# Single replacements in a nanobody against a Caenorhabditis DUF4440 protein

The target was a DUF4440 domain-containing protein from Caenorhabditis.

Target sequence: MVSKMMQTCEDPSELKKILAPYFEGFNRTTEIADAEGSMKFMHPQGVIVQKDTTSTFGKEALTDLFKRWYDFTGPYYFNRYDEKYSGGGDYIVVEAKMELEKVGGNEVFLRGDVMHIWKKEQDKWLMFYEQYHVDS

Starting nanobody, numbered sequentially along the chain: QWQLVESGGGLVQAGGSLRLSCTASGFTVIVLVYGWYRQTAGNEREWVAFISRSGRNAYADSVKGRFTISRDNAKNTVYLQMNSLKPEDTAVYYCAAVRSERRGLYFYWGQGTPVTVSS

Here is the predicted structure of the unmutated complex.
């Protein structure tokens, strides 16, 4: 029983089901430009990395980043596609292509790829790591 | 010191055209998105247009088909071509950018350039 339960996190379709409400919740926060709401889905020791250039670490810096980002962008839809899920134990890795699409303008203003590492903390999943690359 | 400076605002009659310029001073850097915003007295800034690194453009519904954002990399300049102007386009127009640096993302706003569209 313990061995089988510990191995259930390896099935990509089950990993997707686990994260679905978290992605839905996070996406709602981008759609209203709610920086404090977005931070609730981030691990307080989480990090967001722009590939090969910058990193933002921890609750205070990430909250500030979300505030400044949404002040710049306004609300948008965070569209993920070509998603790949993997994981084990308390970690789920998601790799995807992304598009950011303005609410009210309904056009994609930014495309790229993203990788998330979600970490289970007690009964919740929190985004512990994000790496993104913006298409050139 | 990296900064954004707008120019090209002024008074124009309804139906007319105006071209705003936004020049970035400083060394060539990675700019993820340039944008134009506008603000009327007593209101929050309103998004007008974005141009991304890849050259993708996005526009607010209120300006689609009338405004065009473009860039000239040789001059470090972003333009907003405003055609078929209406009195409701009257605002202070701000250029904005997000840059990628080693220590994080940096957000810049220009000083604004006023545009008045008379009826």

All structures and outcomes described here were computed, and none was measured experimentally.

## 1. R53H

Applied to the starting binder, R53H was predicted to be detrimental to binding. Arg53 in CDR2 had rested against target Ser136, whereas the mutant could not be placed reliably on the target. The shorter histidine may lack the reach to meet the target's C-terminus.

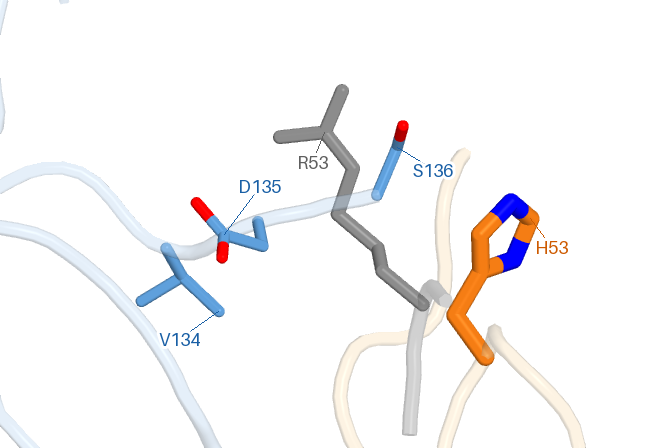
R53H near target Val134, Asp135 and Ser136, with the old side chain gray, the new one orange and target residues blue. Throughout, dashed lines are the polar contacts of just the one model drawn; a bond that most other predictions lack is treated as absent in the text.

## 2. E101D

With E101D installed, the nanobody was modelled as a superior binder and became the best design so far. Both acids at this CDR3 position only grazed target Thr53 and Thr54. Elsewhere, binder Leu32 lost its contact with target Val134, and binder Ser100 its hydrogen bond to target Thr53. These contacts do not explain the gain.

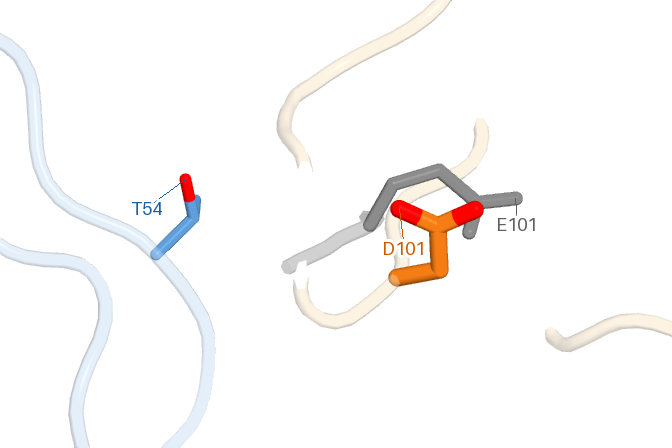
E101D beside target Thr54.

## 3. G104A

Introducing G104A lowered predicted binding. The backbone of this CDR3 residue hydrogen-bonded to target Thr54 both before and after the replacement. Glycine may allow a loop conformation that even a methyl group strains, and it was retained.

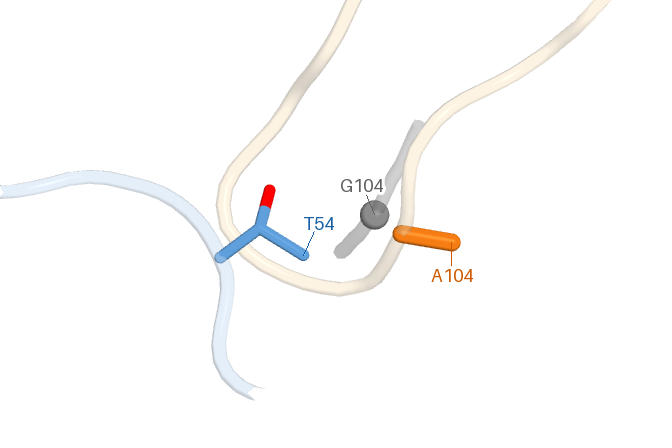
G104A beside target Thr54.

## 4. F107L

F107L was predicted to be highly detrimental to binding. Phe107 in CDR3 had lain against target Arg68, Trp69 and Phe72, and the mutant yielded no dependable complex. Leucine is also hydrophobic, but probably could not replace a broad, flat ring against this aromatic stretch of helix.

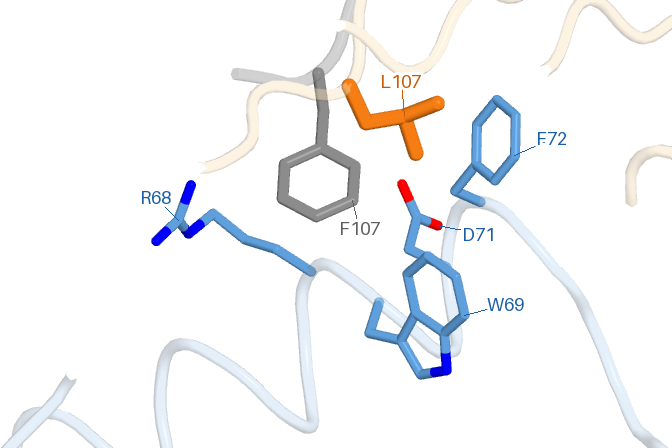
F107L overlaid on the earlier pose, with target Arg68, Trp69, Asp71 and Phe72.

## 5. L105I

With L105I installed, the nanobody was predicted to be a far superior binder, and the replacement was carried forward with E101D. Leu105 in CDR3 had made a backbone hydrogen bond to target Arg68. Isoleucine kept that bond and packed against target Thr54 and Leu65. Binder Arg102 also gained a backbone hydrogen bond to target Thr54, and binder Phe107 reached target Leu65. Better side-chain packing here may have seated the whole loop more closely.

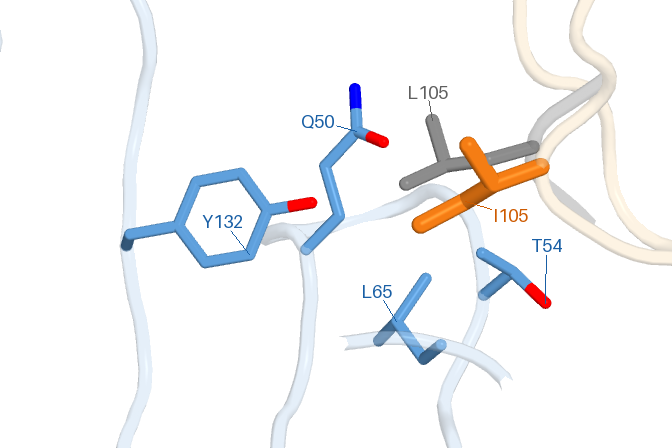
L105I among target Gln50, Thr54, Leu65 and Tyr132.

## 6. G104L

Introducing G104L sharply lowered predicted binding relative to the best design so far. Binder Gly104 had hydrogen-bonded through its backbone to target Thr54, but the mutant's placement was uncertain. As with alanine, the loop seemed to resist a side chain here, and the larger one cost more.

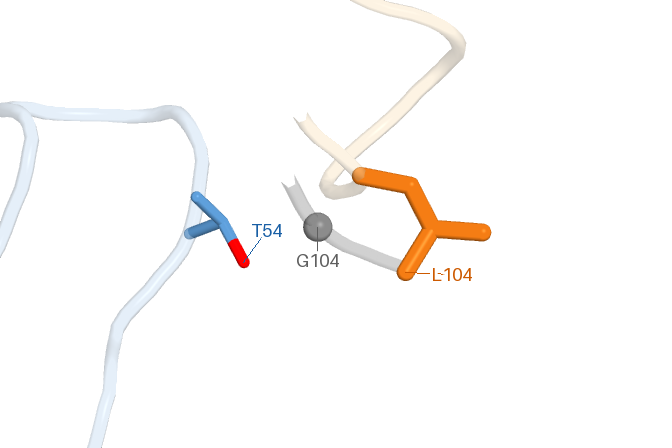
G104L overlaid on the earlier pose, with target Thr54.

## 7. V98M

V98M was predicted to be harmful to binding. Both valine and methionine at this CDR3 position contacted target Trp69 and Phe72. Binder Val33 gained contact with target Leu110, while binder Arg56 lost contact with target Phe109. Compact valine may fit the two rings better than a longer, more flexible chain.

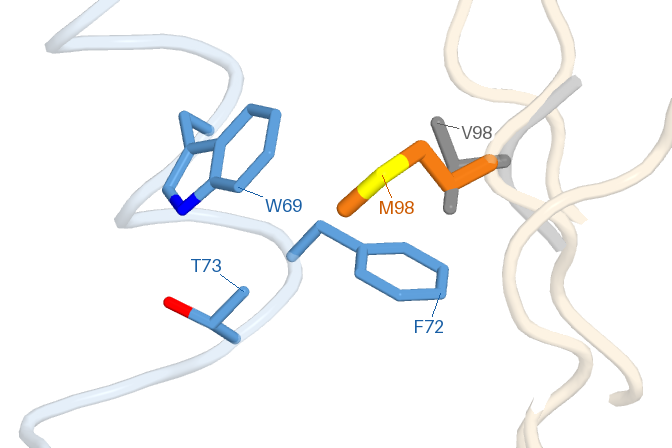
V98M facing target Trp69, Phe72 and Thr73.

## 8. S54M

With S54M installed, the nanobody was modelled as an inferior binder. Ser54 in CDR2 had only brushed target Asp135 and Ser136. Methionine packed against that serine, but binder Arg56 lost contact with target Phe109. A hydrophobic chain probably gains little at this polar end of the target.

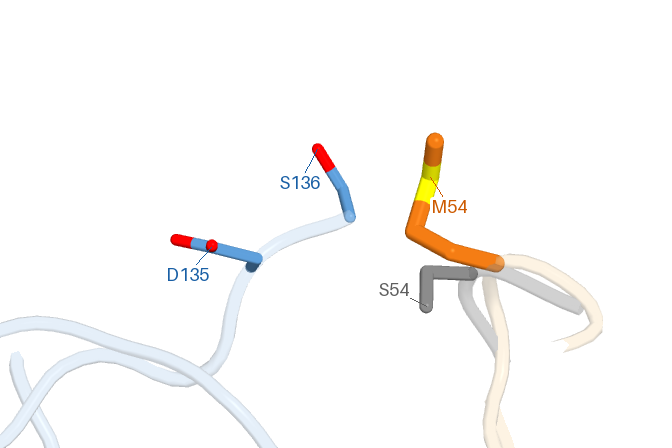
S54M near target Asp135 and Ser136.

## 9. L32D

Introducing L32D reduced computed binding. Leu32 in CDR1 had lightly touched target Gln50, and aspartate found no stable partner. Binder Ser54 gained a hydrogen bond to the backbone of target Ser136, and binder Trp109 gained packing and a hydrogen bond with target Asp71. However, binder Phe50, Arg53 and Arg56 lost packing against target Lys102, Ser136 and Val108, respectively. These CDR2 losses may have outweighed the gains.

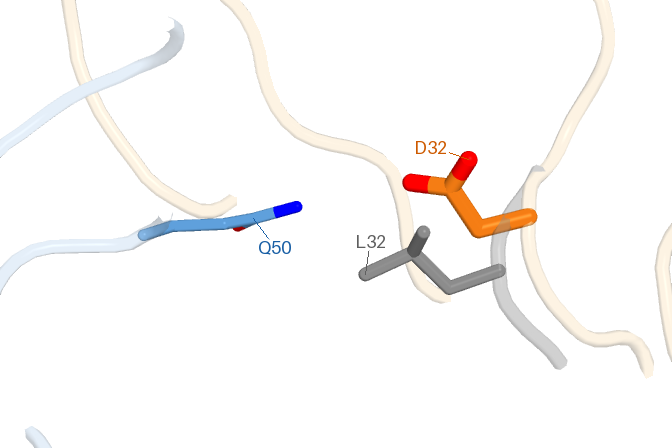
L32D near target Gln50.

## 10. Y59E

Y59E was predicted to be strongly detrimental to binding. The backbone of Tyr59 in CDR2 had hydrogen-bonded to target Glu107, and no trustworthy arrangement emerged for the mutant. Repulsion between the two glutamates is a plausible cause, as is lost structural support from the tyrosine ring.

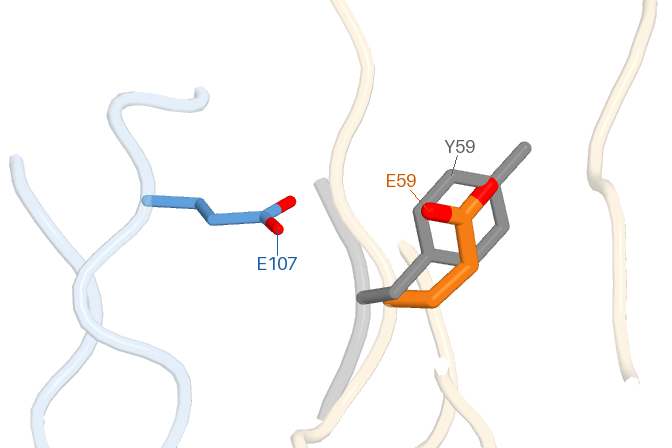
Y59E overlaid on the earlier pose, with target Glu107.

## 11. G104M

With G104M installed, the nanobody was expected to be a far inferior binder. The backbone hydrogen bond from binder Gly104 to target Thr54 could not be assessed in the mutant, whose position was poorly defined. Unbranched methionine fared much like leucine, suggesting that bulk mattered more than branching.

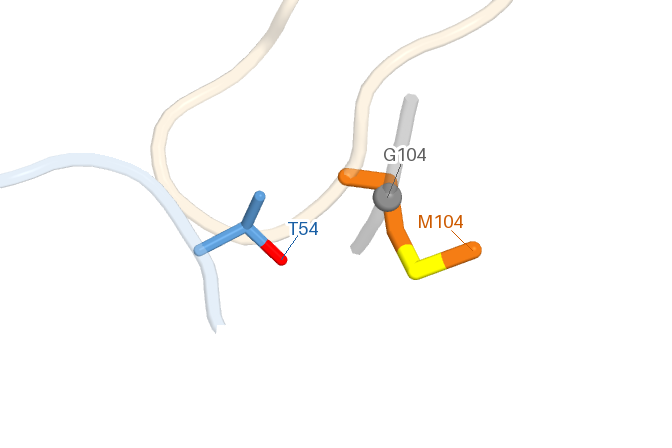
G104M overlaid on the earlier pose, with target Thr54.

## 12. A96M

Introducing A96M greatly lowered predicted binding. Ala96 in CDR3 had sat against target Phe72, and the mutant gave no convincing complex. Binder Val33, Phe50, Val98 and Phe107 already surrounded that residue, so methionine probably overfilled the space.

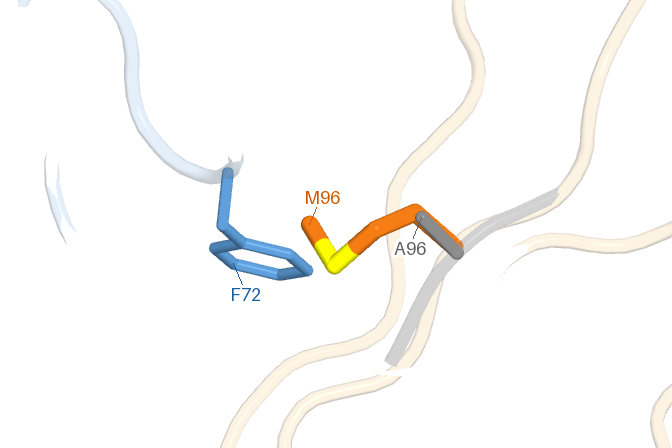
A96M overlaid on the earlier pose, with target Phe72.

## 13. N57T

N57T was predicted to be beneficial for binding and joined E101D and L105I in the best design so far. Both asparagine and threonine at this CDR2 position made only marginal contact with target Glu107 and Val108, although binder Val33 gained packing against target Leu110. Threonine favors extended backbones and may have helped indirectly by steadying this segment.

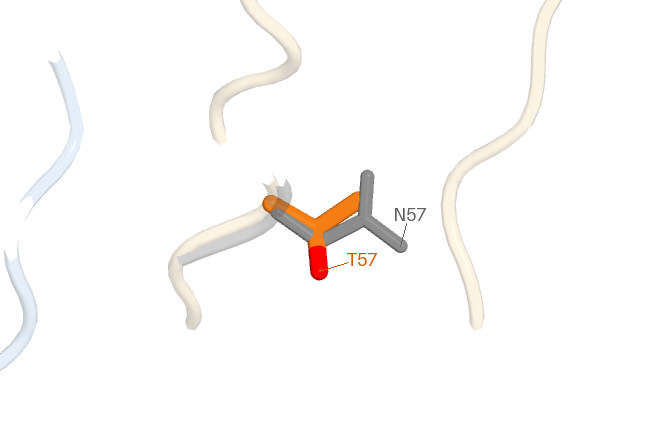
N57T, with no target residue close enough to be drawn.

## 14. S52V

With S52V installed, the nanobody was modelled as a much poorer binder. Ser52 in CDR2 had skimmed target Phe109, and valine only grazed target Phe109 and Leu110. Meanwhile, binder Val33, Arg53 and Arg56 lost packing against target Leu110, Ser136 and Val108, respectively. The added bulk or missing hydroxyl may have distorted the loop.

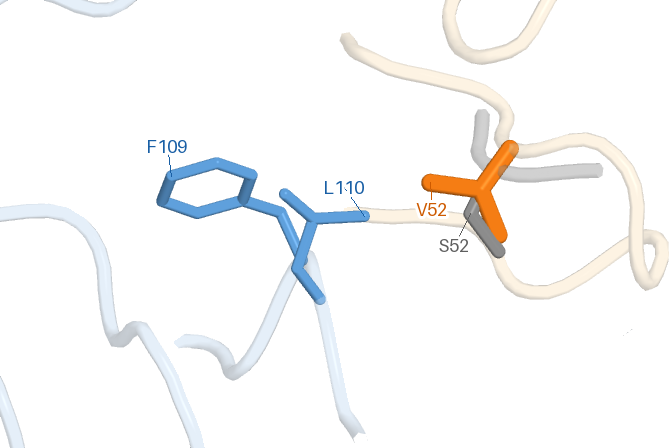
S52V near target Phe109 and Leu110.

## 15. I105W

Introducing I105W left predicted binding about the same, so isoleucine was retained. Tryptophan preserved the packing against target Thr54 and Leu65 and the backbone hydrogen bond to target Arg68, and also reached target Gln50, Trp69 and Tyr132. Binder Leu32 gained contact with target Trp69, while the backbones of binder Asp101 and Arg102 hydrogen-bonded to target Thr54 and the backbone of target Thr53, respectively. The packing shared with isoleucine may already have supplied most of this position's benefit.

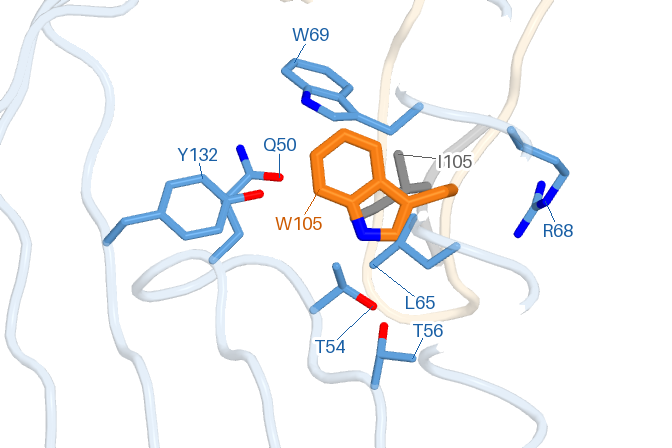
I105W among target Gln50, Thr54, Thr56, Leu65, Arg68, Trp69 and Tyr132.

## Final design and target preferences

The best design overall combined N57T, E101D and L105I and was predicted to bind far better than the starting nanobody, with a confidently modelled interface.

Final sequence: QWQLVESGGGLVQAGGSLRLSCTASGFTVIVLVYGWYRQTAGNEREWVAFISRSGRTAYADSVKGRFTISRDNAKNTVYLQMNSLKPEDTAVYYCAAVRSDRRGIYFYWGQGTPVTVSS

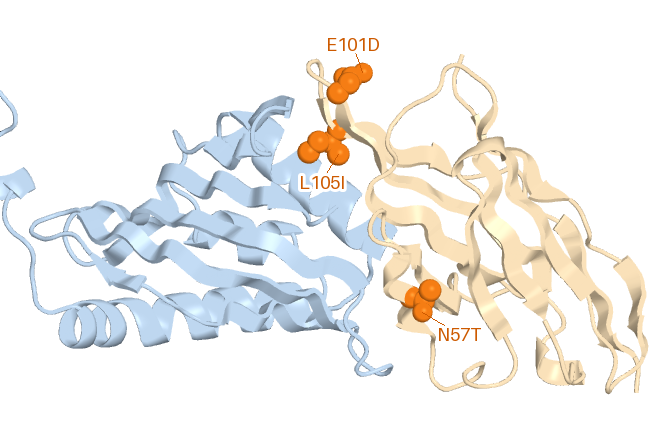
The final complex, with the target pale blue, the binder pale orange and side chains differing from the start as orange spheres.

The predictions favored a binder that enclosed target Phe72 with Val33, Phe50, Ala96, Val98, Phe107 and Trp109, while binder Tyr37 hydrogen-bonded to its backbone. Within this cluster, they preferred a small side chain at position 96, a compact hydrophobic one at 98 and an aromatic ring at 107. In the same CDR3 loop, they favored glycine at 104 and, at 105, isoleucine or tryptophan packing against target Thr54 and Leu65.

Target Glu107 was held by a salt bridge with binder Lys64 and a hydrogen bond with the backbone of binder Tyr59. At the binder's margins, small polar side chains were preferred at 52, 54 and 57, and aspartate over glutamate at 101. The predictions argued against added bulk at binder positions 52, 54, 96, 98 and 104, acidic replacements at 32 and 59, and histidine in place of Arg53. Additional contacts alone did not ensure stronger predicted binding.